Fitting a small helical binder to SarZ

Oily side chains can shed water by nestling together, but a buried polar group needs a partner to replace the water it loses. This site on SarZ, a transcriptional regulator from Bacillota, poses both problems at once: its helices mix aromatic and aliphatic side chains with amides and charges, and a nearby loop offers both leucines and bare backbone.

The target sequence is MERLEKLAESYKWIEKIAGKATIEFLKTTDMLEEVHDRFFKEYDLSNTKFNVLVILYKGRKEEIYMSNIGERMLLSNANITGLVDRLEEQAFVKRVRSIKDRRKIAVKITEEGVKCVEKVIEDYKIWSKRLSGTLTTEENKQLVKLLKSLQQGIMQIEREGSISPL

The starting binder, 70 residues long, is SALLKAMEKQADRAVYAYNLMSTISFFAELGEEEGLEEAKKENEEFKKEVKEFQKEVKELREYLARTGLN

The predicted pose of the binder on its target:
């Protein structure tokens, strides 16, 4: 890691500015993930645990099966089973036999889970304002524009089939 | 194999990113923020991309299992 950063810096910045931008972008995504993980850890959660709770919170009046959660989150049945096990241990969710199909197991959010989600919602509003305040509104608009321009360039290269100038 | 492990790691990161985007979209929906419809459409497109990548990883895993090259 440190050797790779030093190597990148040994090139002239103009000649390698696109490479440096890519490195900074990757570092920024890692940092954003870490601060969100730290945020959720205060509630004894992770982002993935919280998303399970959100799915169940929004669908409190529905029967939601473990396979439905996995499809929505793009997670395997094993991963969802583990997440639900941990959330059940925290008393945030419970398994119940489906009313619609007694052979299936539904997952429901508990009152403790609802209180947890609502607390997280309240605190996130405050916390996210500190995060969004690092850039001005104009700076954020420019960032979105630049990122979308890069995405369009990448998609154009893919459509032309010209991945390499070799 | 090292290639399969690298692809599995990237698929996991993509899934994590999609689920983080879902969290952010949930909070934006609660605040009725401007541009929400565009963000939801972008999230669904990203979900399709991640699902396609997961399919590629699964095919590689099955190939390696079938050939004994794990």
């Amino acid at each position: 890691m440190e050797r790779l950063e030093k190597l990148a810096e040994s090139y002239k910045w103009i000649e390698k500015i696109a490479g440096k931008a890519t490195i900074e972008f990757l570092k920024t995504t890692d940092m954003l993930e870490e601060v969100h993980d730290r945020f959720f850890k205060e509630y004894d959660l992770s982002n993935t645990k919280f998303n399970v709770l959100v799915i169940l919170y929004k669908g409190r009046k529905e029967e939601i099966y473990m396979s439905n959660i996995g499809e929505r989150m793009l997670l395997s049945n094993a991963n969802i089973t583990g997440l639900v096990d941990r959330l059940e241990e925290q008393a945030f969710v419970k398994r119940v036999r489906s009313i619609k199909d007694r052979r299936k197991i539904a997952v429901k959010i508990t009152e403790e889970g609802v209180k947890c989600v609502e607390k997280v919602i309240e605190d996130y509003k405050i916390w996210s304002k500190r995060l969004s305040g690092t850039l001005t509104t104009e700076e954020n608009k420019q960032l979105v524009k630049l990122l979308k321009s890069l995405q369009q360039g990448i998609m154009q290269i893919e459509r032309e089939g010209s991945i390499s100038p070799l | 194999s090292a290639l399969l492990k690298a692809m599995e790691k990237q698929a996991d990161r993509a899934v994590y990113a999609y689920n983080l985007m879902s969290t952010i979209s949930f909070f934006a929906e609660l605040g009725e923020e401007e541009g929400l419809e565009e963000a939801k459409k972008e999230n669904e497109e990203f979900k399709k991309e991640v699902k396609e990548f997961q399919k590629e990883v699964k095919e590689l895993r099955e190939y390696l299992a079938r050939t004994g090259l794990n």

The binder's first helix lies across the target's helices, and both binder helices touch the loop at the target's Leu74. Every structure and outcome here comes from computational prediction, and none from measurement. Each design makes swaps in the binder and is compared with the parent, the best design up to that point.

What do Y16R and L20F do to the binder's predicted affinity? They raise it. The binder's Tyr16 gives up its contacts with the target's Glu33, Asp37 and Asn47, and Arg16 only grazes Glu33. Phe20 leaves the target's Asn47 to lie against Leu32, Glu33 and His36, while the binder's Ile24 also reaches His36. The broader ring may cover this patch better, though either swap could be responsible. This design becomes the parent.

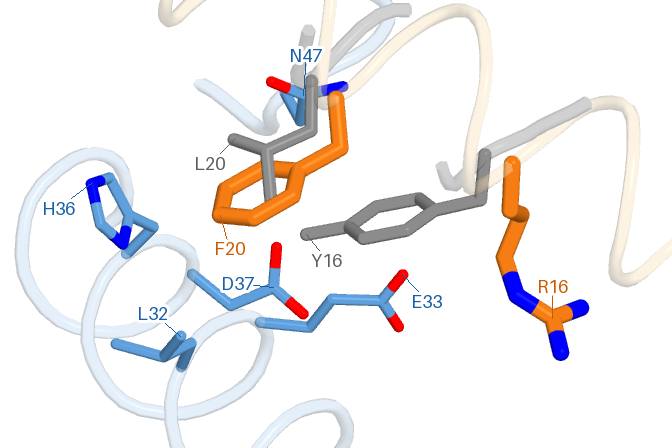
L20F and Y16R near the target's Leu32, Glu33, His36, Asp37 and Asn47, with old side chains gray, new ones orange and target residues blue. These views use one predicted model apiece and draw its polar contacts as dashes; only those that persist from model to model count as bonds in the text.

For predicted binding, is E29G an upgrade or a downgrade? Neither; it is a sideways move. The binder's Glu29 forms a salt bridge with the target's Lys58, and glycine has no side chain to replace it. Perhaps water competes so well for these charges that pairing them earns little. The parent stays.

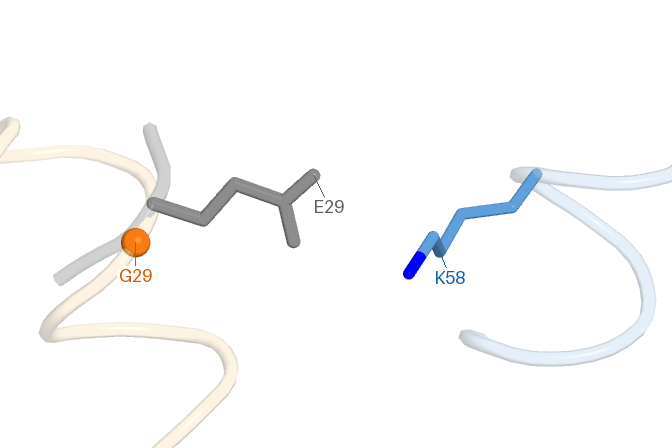
E29G beside the target's Lys58.

Do F26Y and L30W hurt binding? No, it is essentially unchanged in the model. The binder's Phe26 rests against the target's Phe50, Val54, Lys58 and Ile121, whereas Tyr26 keeps only Val54. Trp30 adds Phe50 and Val54 to the Ile121 contact that Leu30 makes, and the binder's Phe27 shifts from Ile121 to Val120. The large indole may cover what the tyrosine vacates. Neither swap is kept.

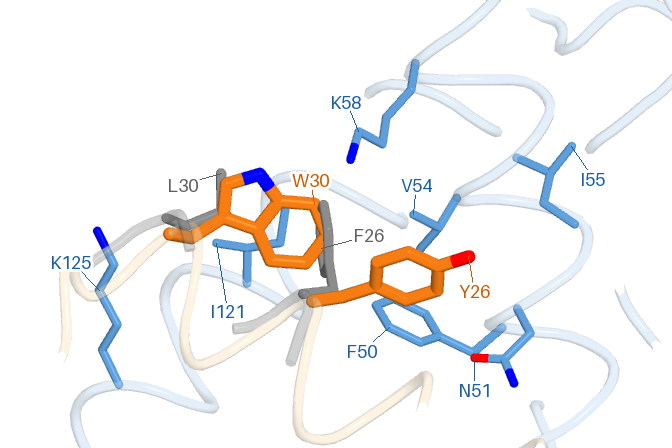
F26Y and L30W among the target's Phe50, Val54, Lys58 and Ile121.

Would S22D, F26L, V50I and K51Q hurt how the binder sticks? Yes, they are predicted to. On the binder's first helix, Asp22 gains a salt bridge to the target's Arg72, but Leu26 loses the ring's contacts with Phe50 and Ile121, and Val15 slips off the target's Leu75. The binder's Ile50 and Gln51 still touch the target's Leu74. Lost nonpolar contact may outweigh the new charge pair, and the parent stands.

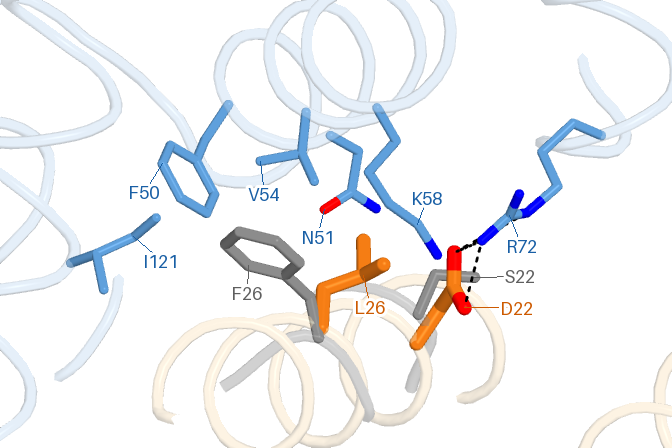
F26L and S22D with the target's Phe50, Val54, Lys58, Arg72 and Ile121.

Does binding survive S25I intact? Yes, and the prediction improves. Neither serine nor isoleucine at this spot on the binder's first helix makes lasting contact with SarZ, so the contacts don't explain the gain. Isoleucine might steady the binder's own fold, but that is a guess. Ile25 is carried forward.

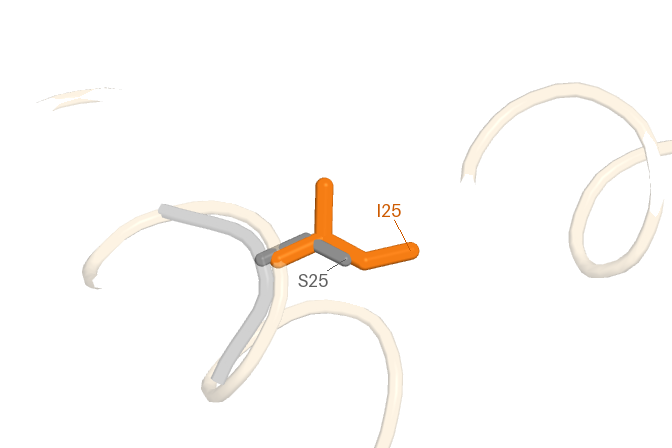
S25I, with no target residue close enough to draw.

What do N19I and Q54M do to the expected affinity? They lower it. The binder's Asn19 hydrogen-bonds to the backbone of the target's Met73, and its Gln54 to the backbone of Leu74. Ile19 and Met54 still lie against this part of the target, and Ile19 even reaches Leu75, but both of those bonds disappear. Greasy side chains probably leave the backbone's polar groups poorly satisfied. The parent is unchanged.

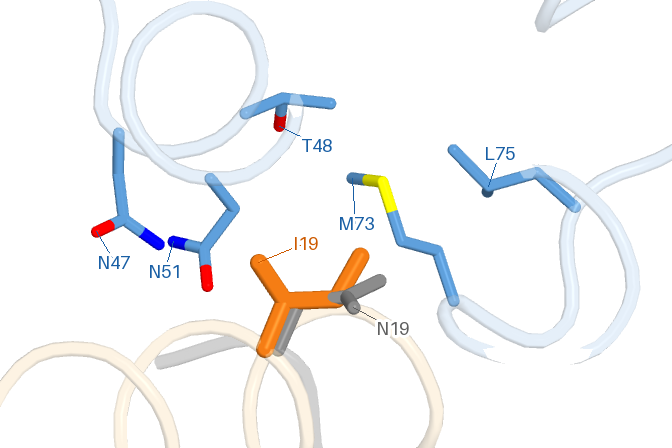
N19I near the target's Asn47, Asn51, Met73 and Leu75.

Is the design with K41R, E42D, N43H and K47R an upgrade or a downgrade? A predicted upgrade. All sit on the binder's second helix, where Arg41 and His43 stay clear of the target. Asp42 makes a salt bridge to the target's Lys148 that Glu42 does not hold in the parent. The binder's Lys47 hydrogen-bonds to the backbone of the target's Glu71, and Arg47 bonds to that of Arg72 as well, as suits its forked guanidinium group.

Elsewhere, the binder's Tyr18 loses its bond to the target's Arg72, and its Phe27 leaves the target's Phe40. No one swap can claim the gain, and all of them enter the new parent.

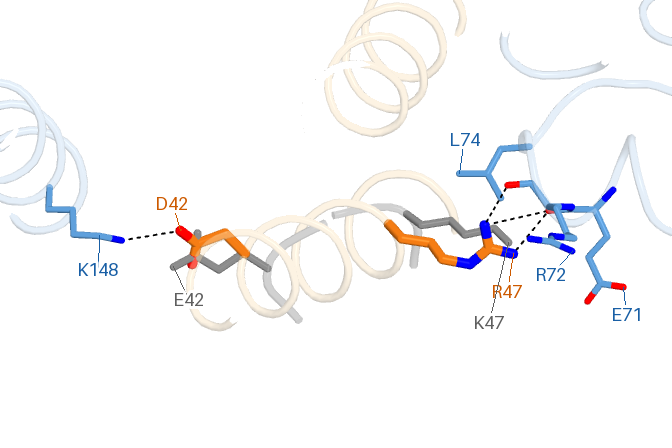
K47R and E42D with the target's Glu71, Arg72, Leu74 and Lys148.

Do R13F, R16E, N19F and E29R hurt binding? Yes, badly, in the prediction. The complex no longer settles into a trustworthy arrangement, so only the old contacts offer clues. In this parent, the binder's Arg16 pairs with the target's Glu33 and its Glu29 with Lys58, and both swaps reverse a charge. Phe19 puts a bulky ring where Asn19 bonds to the target's Met73, while the binder's Arg13 has no regular partner to lose. Repulsion and crowding are both plausible, and the design is dropped.

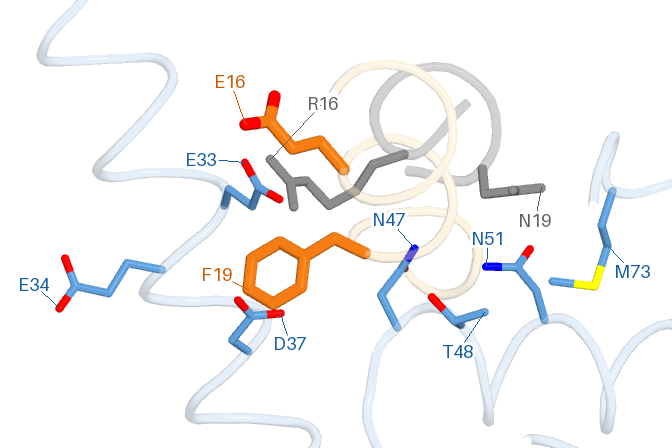
N19F and R16E laid onto the parent's pose, near the target's Glu33, Asp37, Asn47, Asn51 and Met73.

Would A14M hurt how the binder sticks? No, the model suggests no real effect. Neither side chain at this position on the binder's first helix engages SarZ. The binder's Phe20 loses touch with the target's Glu33 at no evident cost, and Ala14 stays.

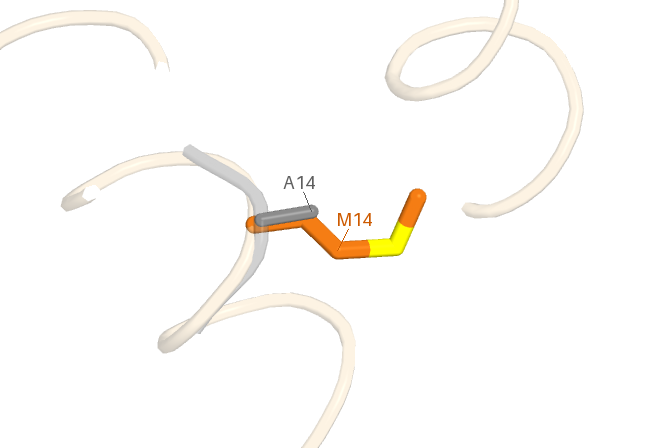
A14M, with no target residue near enough to show.

Does binding survive F20L, R47V, V50M and Q54M intact? No, it is predicted to weaken sharply. The binder's Leu20 keeps the ring's partners, though its Ile24 leaves the target's His36, and Met50 still meets the target's Leu74. But the binder's Val47 and Met54 lose hold of the target, taking away hydrogen bonds to the backbone of Glu71, Arg72 and Leu74. That seems the likeliest cause, and a regained bond from the binder's Tyr18 to Arg72 does not rescue the design. The parent remains.

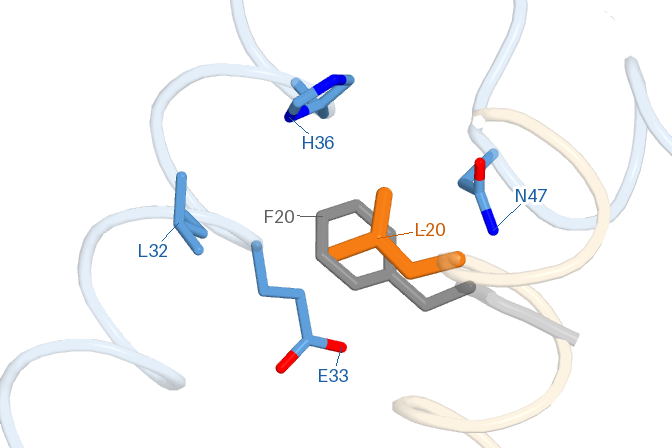
F20L beside the target's Leu32, Glu33, His36 and Asn47.

What do F26V, L30Y, V50K and Q54K do to the modelled affinity? They lower it. The binder's Val26 falls short of the target's Lys58 and Ile121, its Lys50 loses the target's Leu74, and its Arg47 drops the bond to Arg72. Tyr30 keeps the target's Ile121 and adds a backbone hydrogen bond with Lys125, while the binder's Lys54 preserves the bond to Leu74. Thinner nonpolar coverage may be the trouble. None of these is kept.

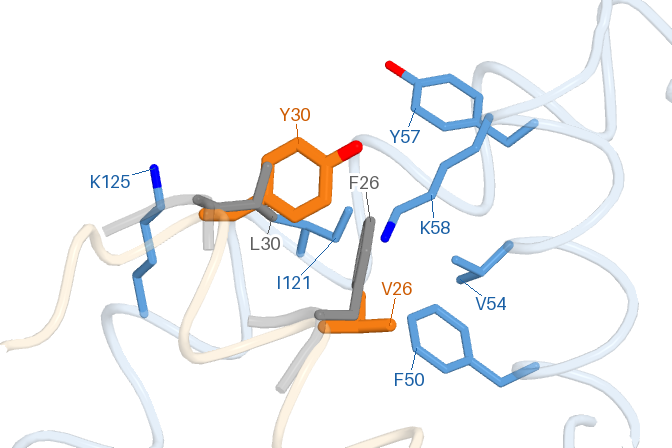
F26V and L30Y near the target's Phe50, Val54, Lys58, Ile121 and Lys125.

Is the design with K9A, A28M, E56A and T67L an upgrade or a downgrade? Neither; predicted binding holds level. These positions are spread over both binder helices, and none has a persistent target contact before or after. Making them more hydrophobic apparently offers SarZ nothing, so the parent carries on.

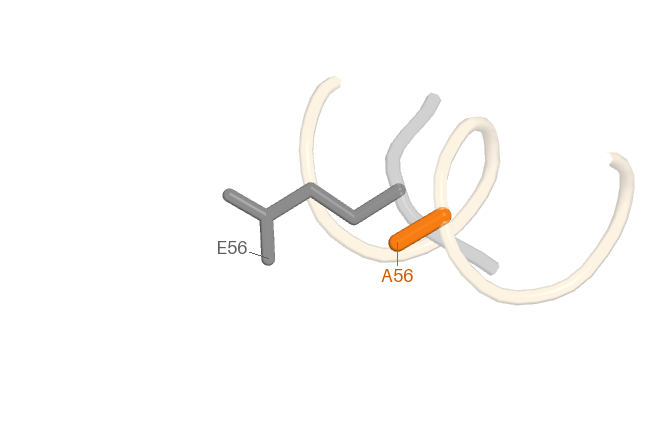
E56A, with no target residue within drawing range.

Do F26K and R47K hurt binding? Yes, the computed loss is large. The binder's Lys26 keeps only the target's Val54 from the hydrophobic patch and brings a positive charge close to Lys58. The binder's Lys47 still touches Leu74 but makes neither of arginine's bonds to the backbone of Glu71 and Arg72. Repulsion and lost hydrogen bonds may add up, and both swaps are discarded.

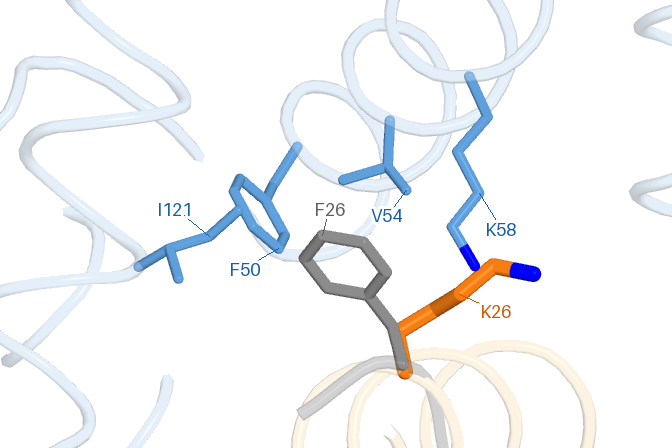
F26K among the target's Phe50, Val54, Lys58 and Ile121.

Would Y18I, E29A, R47L and Q54M hurt how the binder sticks? Yes, they are predicted to hurt a great deal. The binder's Ile18 loses the tyrosine's contact with the target's Leu74, and its Leu47 and Met54 cannot supply the old hydrogen bonds to the target's backbone. Ala29 gives up the salt bridge to Lys58, but glycine did so harmlessly, which points suspicion at the swaps around Leu74. The parent is retained.

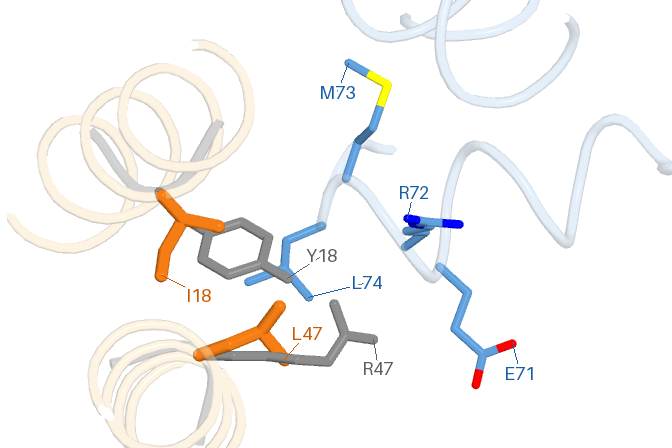
R47L and Y18I along the target's Glu71, Arg72, Met73 and Leu74.

Does binding survive N19Y, T23H, I24V and R47K intact? No, the prediction is far weaker, with no reliable placement of the binder. In the parent, the binder's Asn19 and Thr23 both hydrogen-bond with the target's Asn47 and Asn51, and Thr23 also tucks against Phe40 and Phe50. Rings may simply not fit there. The other swaps shorten the binder's Ile24, which touches the target's His36, and remove its Arg47, so the cause can't be isolated. The design is set aside.

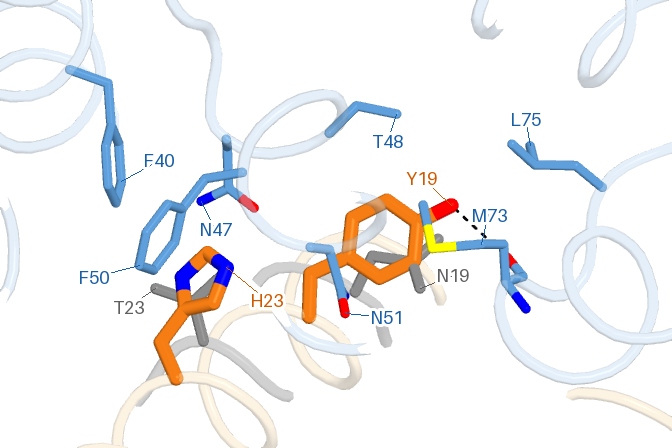
N19Y and T23H with the target's Phe40, Asn47, Phe50, Asn51 and Met73.

What do R16M, F20A, F26N and Q54K do to the predicted affinity? Nothing meaningful; it holds steady. The binder's Met16 loses the salt bridge to the target's Glu33, and Ala20 abandons Leu32, Glu33 and His36. Asn26 keeps only Val54 of the ring's target partners but adds a hydrogen bond to the target's Asn51. The binder's Lys54 still bonds to Leu74, and its Tyr18 and Phe27 pick up the target's Met73 and Phe40. These gains may compensate, though the contacts don't fully explain why losing both rings costs so little. The parent keeps its place.

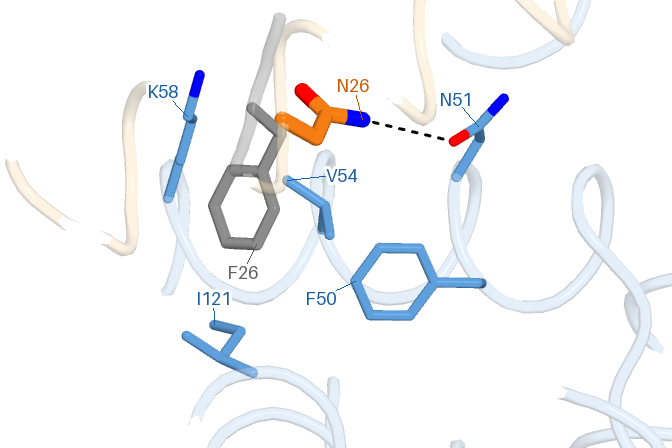
F26N near the target's Phe50, Asn51, Val54, Lys58 and Ile121.

Is E44K an upgrade or a downgrade? Neither, according to the model. It reverses a charge on the binder's second helix, but neither side chain engages the target, which probably explains the indifference. Glu44 stays.

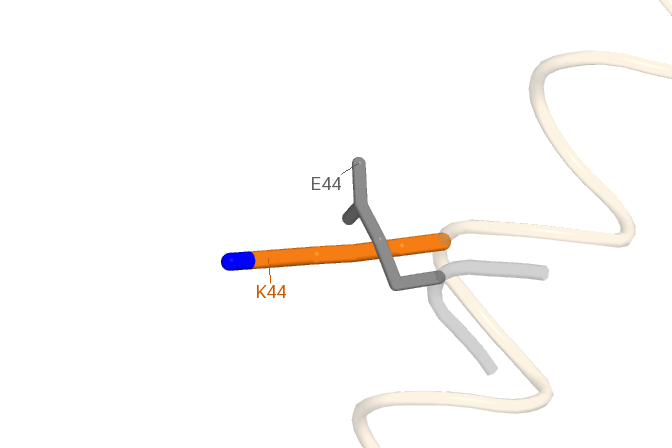
E44K, with no target residue close enough to appear.

Do R16K, F20L, F26L and K51R hurt binding? Yes, the predicted drop is steep. The binder's Lys16 keeps the salt bridge to the target's Glu33, and its Arg51 stays against Leu74. But Leu20 holds only the target's His36, which the binder's Ile24 leaves, and Leu26 loses the target's Lys58 and Ile121. Reduced packing is a tempting explanation, though an incomplete one, since the design with Ala20 and Asn26 gives up both rings and holds level. These swaps are not kept.

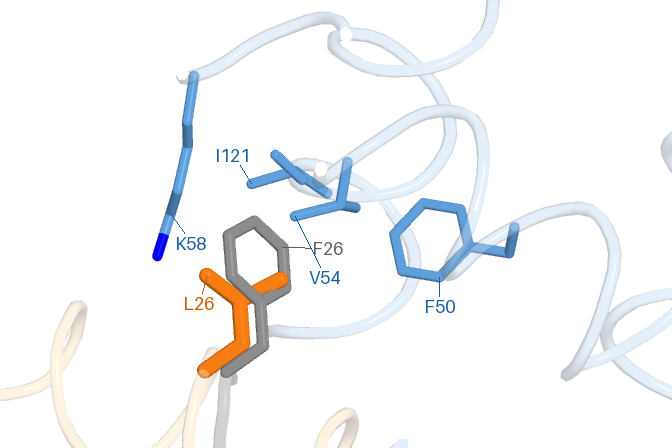
F26L with the target's Phe50, Val54, Lys58 and Ile121.

The best design overall carries Y16R, L20F, S25I, K41R, E42D, N43H and K47R. It is predicted to bind far better than the start, with a confidently modelled interface.

Its sequence is SALLKAMEKQADRAVRAYNFMSTIIFFAELGEEEGLEEAKRDHEEFRKEVKEFQKEVKELREYLARTGLN

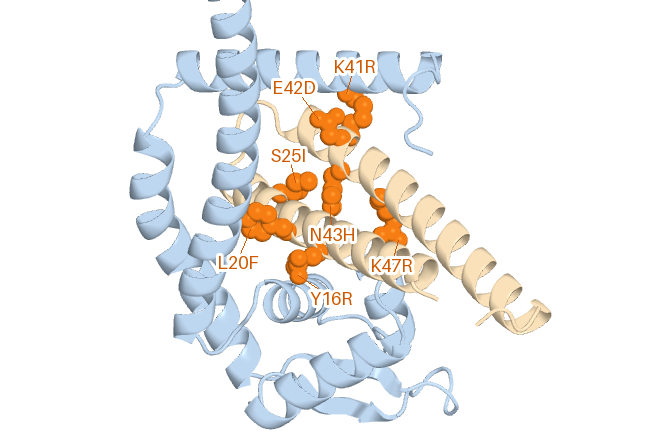
The whole final complex, with the target pale blue, the binder pale orange and side chains that differ from the start as orange spheres.

So what does SarZ want? The predictions favor small polar side chains in the middle of the binder's first helix, with Asn19 and Thr23 meeting the target's Asn47, Asn51 and Met73. On the second helix they favor hydrogen-bond donors for the target's backbone from Glu71 to Leu74: arginine at binder position 47, and glutamine, or possibly lysine, at 54. Around the target's Leu74, the best design also keeps nonpolar contact through Val15, Tyr18 and Val50.

The favored design covers the target's Leu32 and His36 with Phe20, and the patch of Phe50, Val54, Ile121 and Tyr124 with Phe26, Phe27 and Leu30. The rings at 20 and 26 are good choices, though not indispensable in every combination. Ile25 helps the prediction for reasons the contacts don't reveal. Among the charges, the binder's Arg16 and Asp42 complement the target's Glu33 and Lys148, while the salt bridge to Lys58 looks optional.

The predictions argue against hydrophobic replacements at binder positions 19, 47 and 54, leucine or valine in place of Phe26, and like charges facing the target's Glu33 or Lys58. Each of those warnings comes from designs with several swaps, so the patterns deserve more trust than the verdict on any single residue.